# A minibinder against an Arc-like DNA binding domain-containing protein

The surface covered by this binder was a helical stretch of the Arc-like DNA binding domain-containing protein from Pseudomonas linyingensis. It mixed tyrosines and aliphatic side chains with serines, a threonine, glutamines and charges of both signs. The binder was a helical miniprotein of 77 residues.

Target sequence: MCYRIYAMSKIDLQVNFRMPADLKARLEAVAKENHRSLTAEIVARLEESLIPRTMDAIEAARPAELERELTDLSVQSYHLTYELSIIQKQIVQAETDEERFRLIRQADELSARIAEVEVLRMKKMQQVAMLKRNAAQP

Starting binder sequence: MDKIEKLRELLEKLSSLIRELERSGDKSSLEVISDLFNDFGFGPFDLDEDDEEEYQELFFEFKILKKRFNKILRRIL

This is the structural model for those sequences.
Amino acid sequence: MCYRIYAMSKIDLQVNFRMPADLKARLEAVAKENHRSLTAEIVARLEESLIPRTMDAIEAARPAELERELTDLSVQSYHLTYELSIIQKQIVQAETDEERFRLIRQADELSARIAEVEVLRMKKMQQVAMLKRNAAQP
Amino acid sequence: MDKIEKLRELLEKLSSLIRELERSGDKSSLEVISDLFNDFGFGPFDLDEDDEEEYQELFFEFKILKKRFNKILRRIL
């Protein structure tokens, strides 16, 4: 959400409501401290309260996004590991030294990629675990 | 879960075969070992949290065994 300078050329709508006298006095004191009218102070606070709801929705979606990323990394790790099994079987069955050495290089490269994915997956698991612990502590 | 026990059993068999291969260098076991690796079916399963943790430990050990096997293949072949 972008901040906007609220020099709107047009409509401030009038809203009439009653409030407790002590609340009005507190808002008046804060408005003076902030060098603005009571109305401007109330509007700013109401807009601020709506911003946290938007940020709360973004933060609530964050754990699900991280779990989705974790699942994608896990699937990638499973697929790469299965591919390594296939290549290792081909190494065992290779008929020439040239083919065998080429396959061994491919196995080494695949092993390195599996290690990279695993590092990312472990990091993501820690992030998900941390967010779940924070959510469980109201 | 029956799947976790099956994976553990296959890992124990693989670990034993790879250890013996490392010790003996006997190429006769290469085909059996490669076939056993291909029998594994790691994938996304609907597991509870305790089983998921053990599943990941088994997958980690599986990857270690693959790395050891790769080293043996370089040495023997």

In the starting model, the binder's second helix lay against target Ser85, Lys89, Val92 and Gln93, and the following loop covered target Val75 and Tyr78. Its third helix ran from target Tyr78 past Thr81 and Gln88 toward Ile104, forming salt bridges to Glu118 and Asp108.

All structures and binding changes here were computed from predicted interfaces, not measured. Each mutant was made from the running best and compared with it.

Mutant 1. E31Y replaced a glutamate in the binder's second helix that hydrogen-bonded to target Gln93. The prediction classed the mutation as affinity-lowering, and it was dropped. Tyr31 rested against target Val92 and Gln93 without that bond, while distant contacts around target Val75 and Tyr78 were reshuffled. The added bulk may have shifted the binder's seating, although the contacts gave no clear cause.

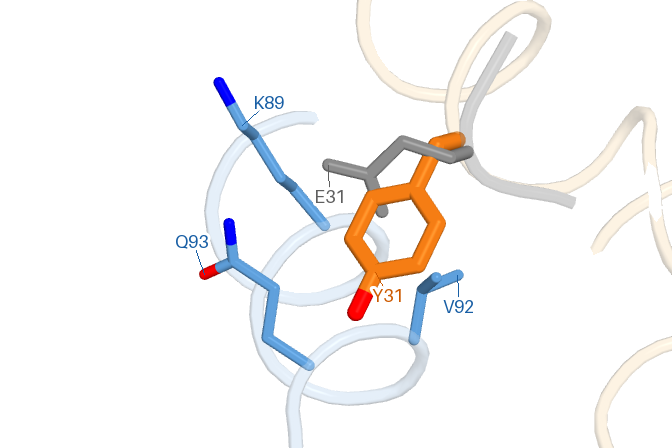
E31Y beside target Lys89, Val92 and Gln93, with the old side chain in gray, the new one in orange and target residues in blue. Throughout, dashed lines are the polar contacts of just the one model drawn; the description keeps to bonds found in a majority of the models.

Mutant 2. F59I/K63Y/R74H changed three residues in the binder's third helix. Phe59 had lain against target Ser77, Tyr78 and Thr81, Lys63 had paired with target Glu118, and Arg74 had touched target Ile104 and paired with Asp108. The predicted grip on the target loosened greatly, and the starting design stayed. The mutant could not be placed reliably, so its contacts were unknown. Removing two salt-bridging residues and an aromatic ring was plausibly costly, but no single mutation could be blamed.

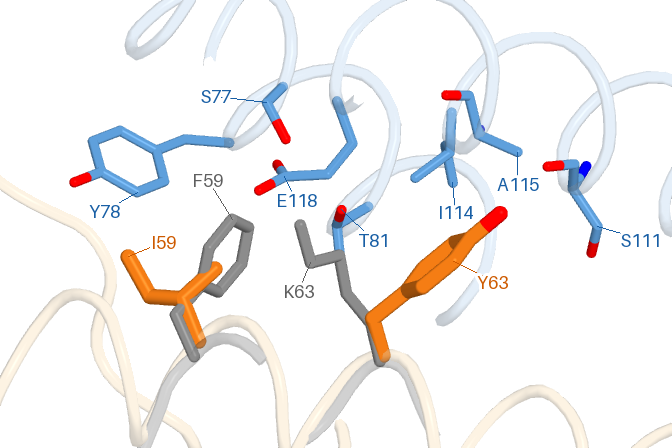
K63Y and F59I, laid onto the earlier design's pose, near target Ser77, Tyr78, Thr81, Ile114 and Glu118.

Mutant 3. K63M exchanged the binder lysine that paired with target Glu118 for an uncharged chain of similar length. Recognition of the target was predicted to deteriorate sharply, and Lys63 was retained. Met63 leaned on target Ile114, and the binder gained contacts with target Glu118, Met122 and Met125 while losing some with Val75 and Tyr78. The extra packing apparently could not replace the charge pair.

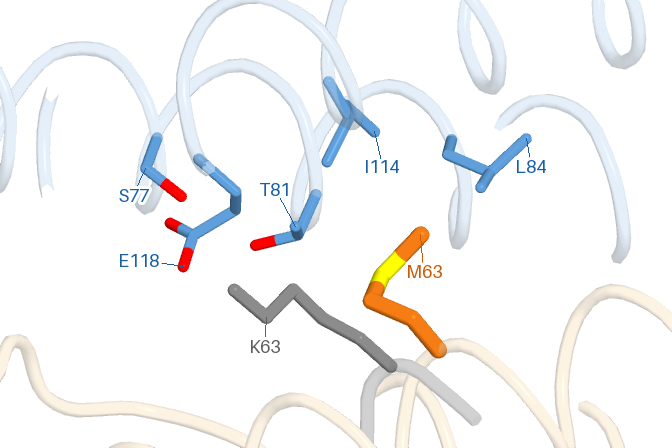
K63M with target Ser77, Thr81, Leu84, Ile114 and Glu118.

Mutant 4. D35N/F42L/P44L altered binder Asp35, which formed a salt bridge with target Lys89, and two loop residues. Both Phe42 and Pro44 had touched target Tyr78, and the proline also reached Val75. The mutations left a much weaker predicted binder and were discarded. No dependable bound arrangement emerged. The lost charge, the lost aromatic ring and a loop freed from proline's constraint could each have contributed.

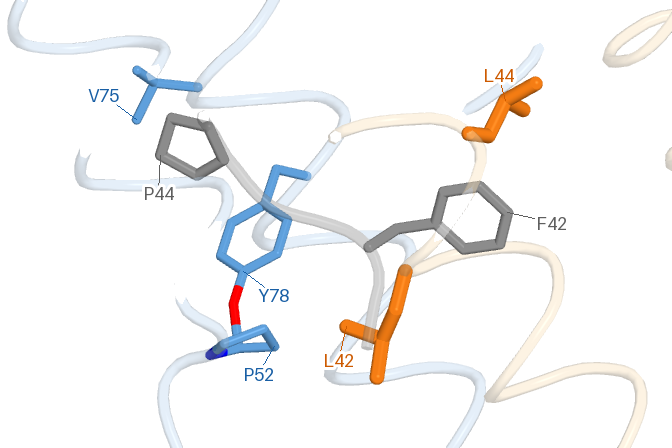
F42L and P44L with target Pro52, Val75 and Tyr78.

Mutant 5. S34A/G43I/F59Y changed binder Ser34, which sat against target Lys89, the loop residue Gly43, which grazed target Tyr78, and Phe59, which covered target Ser77, Tyr78 and Thr81. With these mutations, modelled binding appeared greatly diminished, and the set was not kept. The complex was too uncertain for contacts to be read. Glycine allows backbone shapes that isoleucine resists, so loop strain was one possibility, but the three effects could not be separated.

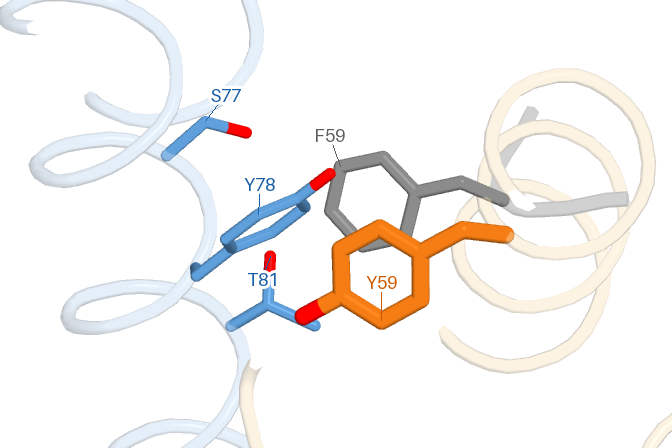
F59Y with target Ser77, Tyr78 and Thr81.

Mutant 6. F59Y alone added a hydroxyl to the binder ring that lay on target Ser77, Tyr78 and Thr81. The prediction marked it as affinity-enhancing, and this mutant became the running best. Tyr59 kept that packing, reached target Arg121, and hydrogen-bonded to Thr81 and to both the side chain and backbone of Ser77. These additions seemed to outweigh the loss of binder Glu31's bond to target Gln93 and binder Arg74's contact with target Ile104. Tyrosine probably suited a patch offering both a surface for its ring and partners for its hydroxyl. The result also suggested that mutant 5 had suffered from S34A, G43I or the combination.

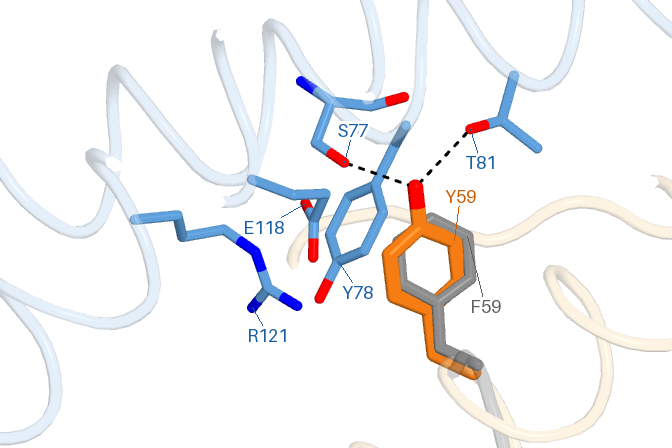
F59Y among target Ser77, Tyr78, Thr81, Glu118 and Arg121.

Mutant 7. E31Q/S34A/F37I altered the binder's second helix. Glu31 now only brushed target Val92 and Gln93, Ser34 rested on target Lys89, and Phe37 made marginal contact with target Ser85. The computed grip slackened considerably, so the F59Y design remained the running best. With no trustworthy placement, contacts could not explain the result. Isoleucine, which branches close to the backbone, may have disturbed the helix, though S34A was also shared with mutant 5.

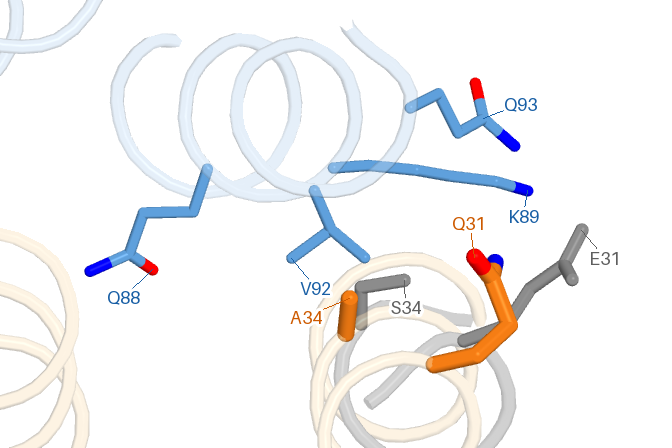
S34A and E31Q near target Gln88, Lys89, Val92 and Gln93.

Mutant 8. N38H put an imidazole ring in place of a small amide on the binder's second helix, where Asn38 had nestled against target Ser85. Recognition was expected to become far poorer, and the mutation was set aside. The mutant had no reliable position on the target. Since only one residue had changed, the loss belonged to His38, perhaps because its ring fitted poorly so close to the target helix.

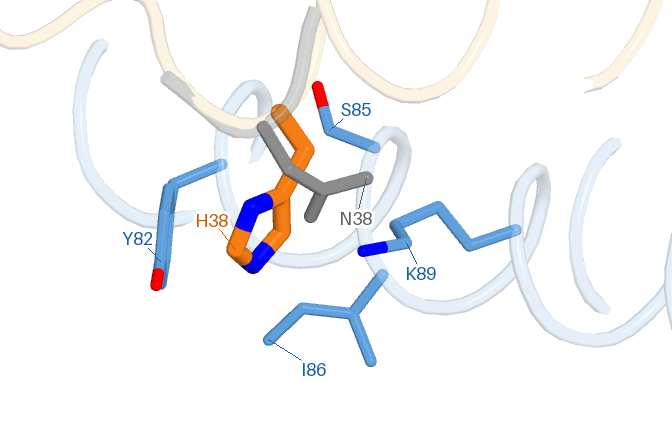
N38H with target Tyr82, Ser85, Ile86 and Lys89.

Mutant 9. L11V/K66A/R74K combined one mutation in the binder's first helix with two in its third. Leu11 had no lasting target contact, and Arg74 paired with target Asp108. Lys66 lay across target Thr81 and Leu84, hydrogen-bonded to Ser85 and made a backbone hydrogen bond to Gln88. The result was a stronger predicted binder, and all three mutations joined F59Y in the running best. Ala66 kept only the backbone bond, Lys74 preserved the salt bridge while lying against target Ile104 and Asp108, and Val11 stayed out of the interface. Binder Asn38 gained a hydrogen bond to target Ser85, binder Asn70 gained one to target Gln88, and binder Tyr55 settled on target Tyr78. Trimming Lys66 may have let the asparagines reach these partners, but no mutation was tested alone.

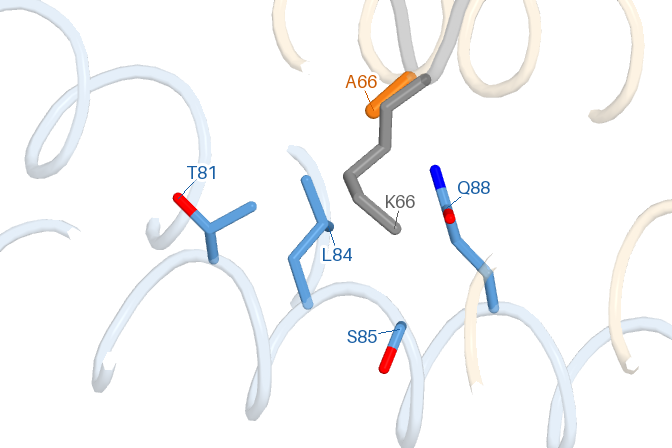
K66A facing target Thr81, Leu84, Ser85 and Gln88.

Mutant 10. G41M added a long side chain at a binder loop position with no consistent target contact. In its presence, predicted binding appeared much reduced, and the glycine stayed. Met41 touched target Tyr78, Thr81 and Tyr82 and made a backbone hydrogen bond to Tyr78. However, binder Asn38, Tyr55 and Gln56 lost interactions with target Ser85, Tyr78 and Arg121, respectively. The methionine may have gained its contacts by reshaping the loop or displacing better ones.

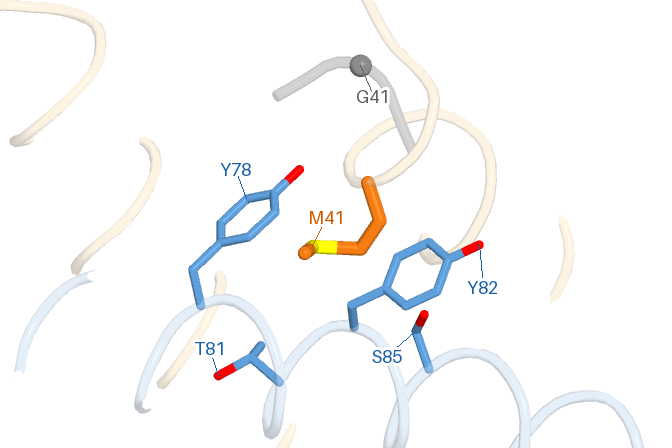
G41M, with the old binder laid onto the new pose, near target Tyr78, Thr81, Tyr82 and Ser85.

Mutant 11. F37L/F42L/K63R changed binder Phe37, which skimmed target Ser85 and Gln88, Phe42, which lay on target Tyr78, and Lys63, which paired with target Glu118 near the like-charged Arg121. The combination was computed to lower affinity and was not carried forward. Leu37 remained peripheral, Arg63 kept the salt bridge, and Leu42 met target Tyr82 instead of Tyr78, to which binder Gln56 gained a hydrogen bond. Lost aromatic packing at position 42 was a reasonable but unproven explanation.

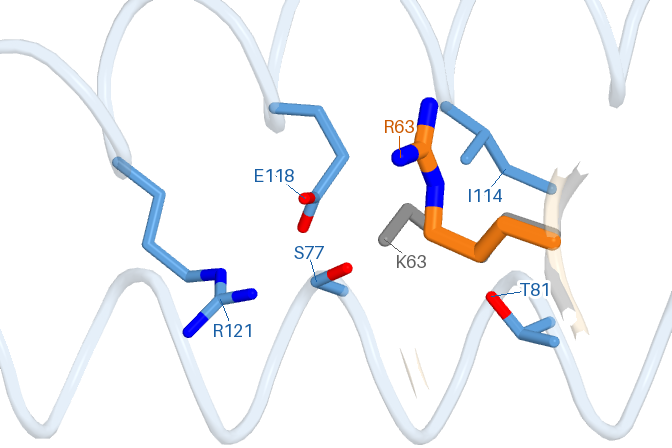
K63R with target Ser77, Thr81, Ile114, Glu118 and Arg121.

Mutant 12. N38H/G41M/N70H replaced the binder's loop residue Gly41, which lacked a steady partner, and two asparagines. Asn38 had hydrogen-bonded to target Ser85 and touched Lys89, while Asn70 had hydrogen-bonded to target Gln88. The modelled grip loosened markedly, leaving the running best unchanged. Both hydrogen bonds disappeared, although His38 still touched target Lys89 and His70 met target Ala107 and bonded to Asp108. Met41 again covered target Tyr78, Thr81 and Tyr82. Two of these mutations had already been costly alone, so the role of His70 remained open.

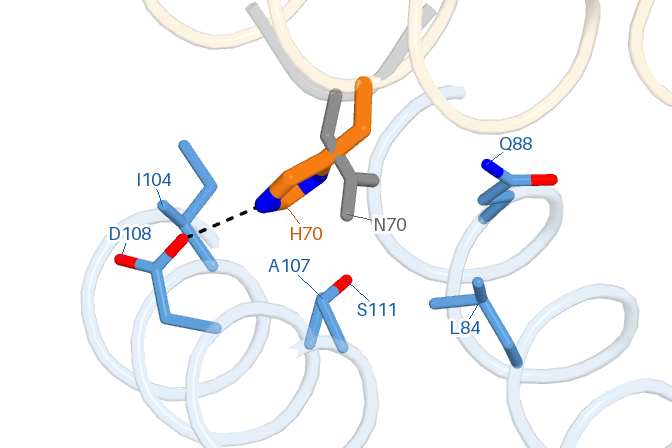
N70H near target Gln88, Ile104, Ala107 and Asp108.

Mutant 13. Y59E substituted a carboxylate for the binder tyrosine that hydrogen-bonded to target Ser77 and Thr81 and lay against Tyr78 and Arg121. It left the binder weaker in the prediction, so Tyr59 was kept. Glu59 formed a salt bridge with target Arg121 but reproduced none of the tyrosine's other contacts, and binder Gln56 lost its bond to that arginine. Binder Lys63 picked up a hydrogen bond to target Ser77. One charge pair was apparently worth less here than a ring combining packing with hydrogen bonding.

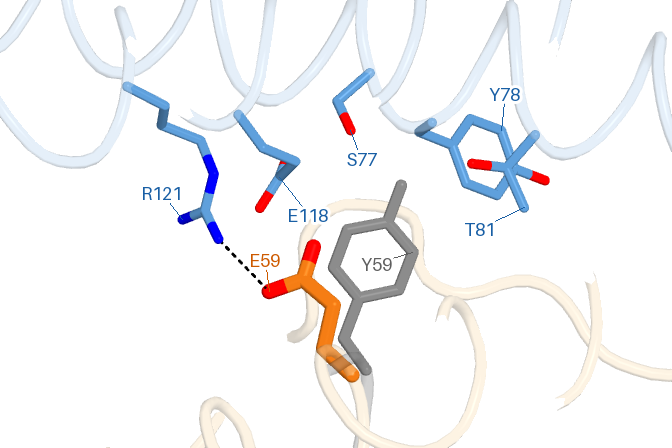
Y59E among target Ser77, Tyr78, Thr81, Glu118 and Arg121.

Mutant 14. E31Q/S34A/N70H changed binder Glu31, at the edge of target Val92, Ser34, against target Lys89, and Asn70, bonded to target Gln88. With this set, computed binding appeared strongly diminished, and none of it was adopted. Gln31 rested on target Val92 and Ala34 still met Lys89, while His70 gave up the Gln88 bond for target Ile104, Ala107 and Asp108. Binder Gln56 and Tyr59 lost packing with target Met125 and Arg121, respectively. Position 70 showed the clearest change of partners, which made it a suspect without isolating it.

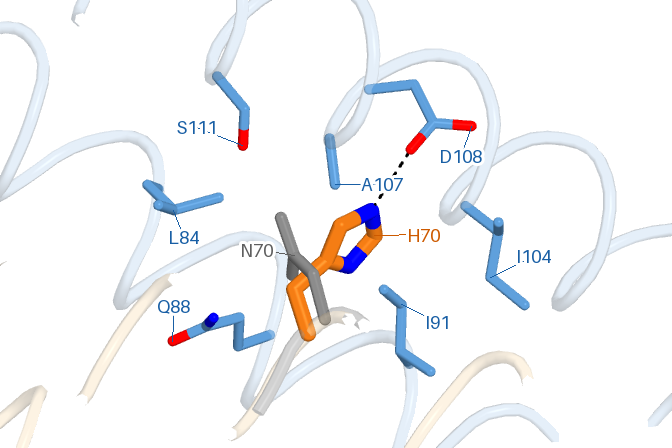
N70H with target Gln88, Ile91, Ile104, Ala107 and Asp108.

Mutant 15. N70H alone replaced the binder amide that hydrogen-bonded to target Gln88. It was predicted to lower affinity greatly, and Asn70 stayed. His70 again touched target Ala107 and bonded to Asp108, while binder Tyr59 lost its packing against target Arg121. This mutation could thus have accounted for much of the loss in mutants 12 and 14. Asparagine had itself bonded to target Asp108 in the starting design, so the likelier problems were the ring's bulk and the missing Gln88 bond.

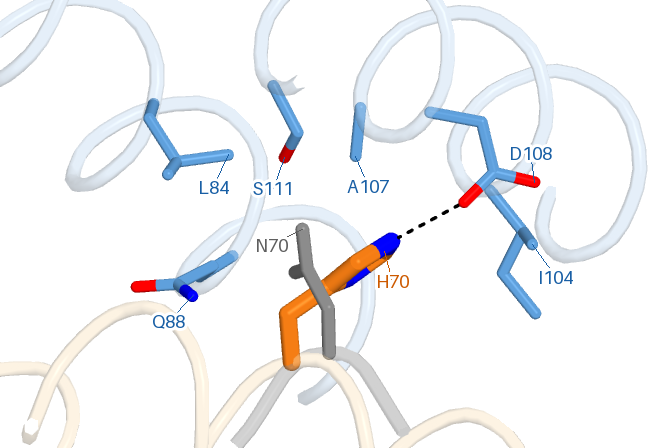
N70H beside target Leu84, Gln88, Ile104, Ala107, Asp108 and Ser111.

Mutant 16. F60T replaced a phenylalanine in the binder's third helix that had no persistent target contact. The predicted grip loosened, and the mutation was dropped. Thr60 only grazed target Arg121, against which binder Tyr59 no longer rested, although Tyr59 and Asn70 gained hydrogen bonds to the target's Tyr78 backbone and Asp108, respectively. These mixed changes did not settle the cause. Threonine favors helices less than phenylalanine does and may have weakened the support for Tyr59.

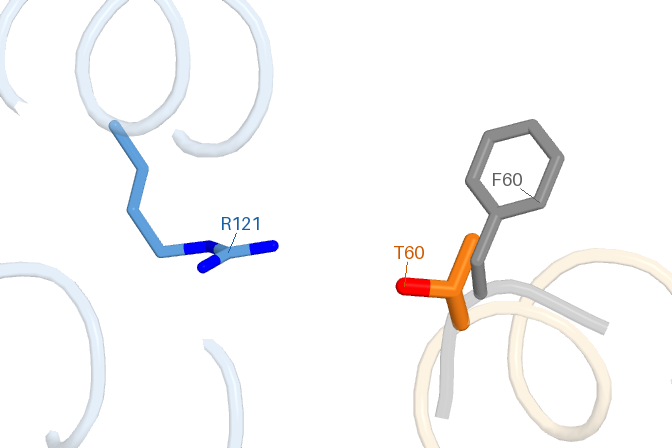
F60T beside target Arg121.

The best design overall was mutant 9, which carried L11V/F59Y/K66A/R74K relative to the start. Its interface was modelled with confidence, and its predicted binding was far better than that of the starting design.

Final binder sequence: MDKIEKLRELVEKLSSLIRELERSGDKSSLEVISDLFNDFGFGPFDLDEDDEEEYQELYFEFKILAKRFNKILKRIL

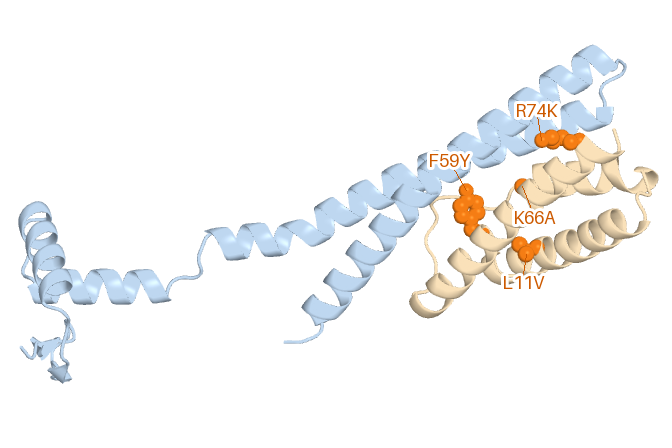
The whole final complex, with the target in pale blue, the binder in pale orange and the side chains that differ from the start as orange spheres.

For this target, the predictions favored a binder tyrosine at position 59, with its ring against target Tyr78 and Arg121 and hydrogen bonds to Ser77 and Thr81. They favored a positive charge at binder position 63, opposite target Glu118, and compact asparagines at 38 and 70, opposite target Ser85 and Gln88. Alanine at 66 and lysine at 74, the latter paired with target Asp108, were favored as a set with binder Val11. The best design also covered target Tyr78 with binder Phe40, Phe42, Pro44 and Tyr55 and paired binder Asp35 with target Lys89, though none of these was tested singly.

The predictions disfavored histidine at binder positions 38 and 70, methionine at 41 and 63, tyrosine at 31, glutamate at 59 and threonine at 60. Overall, they favored side chains that matched the target's polar groups and preserved neighboring interactions over those that merely touched more of its surface.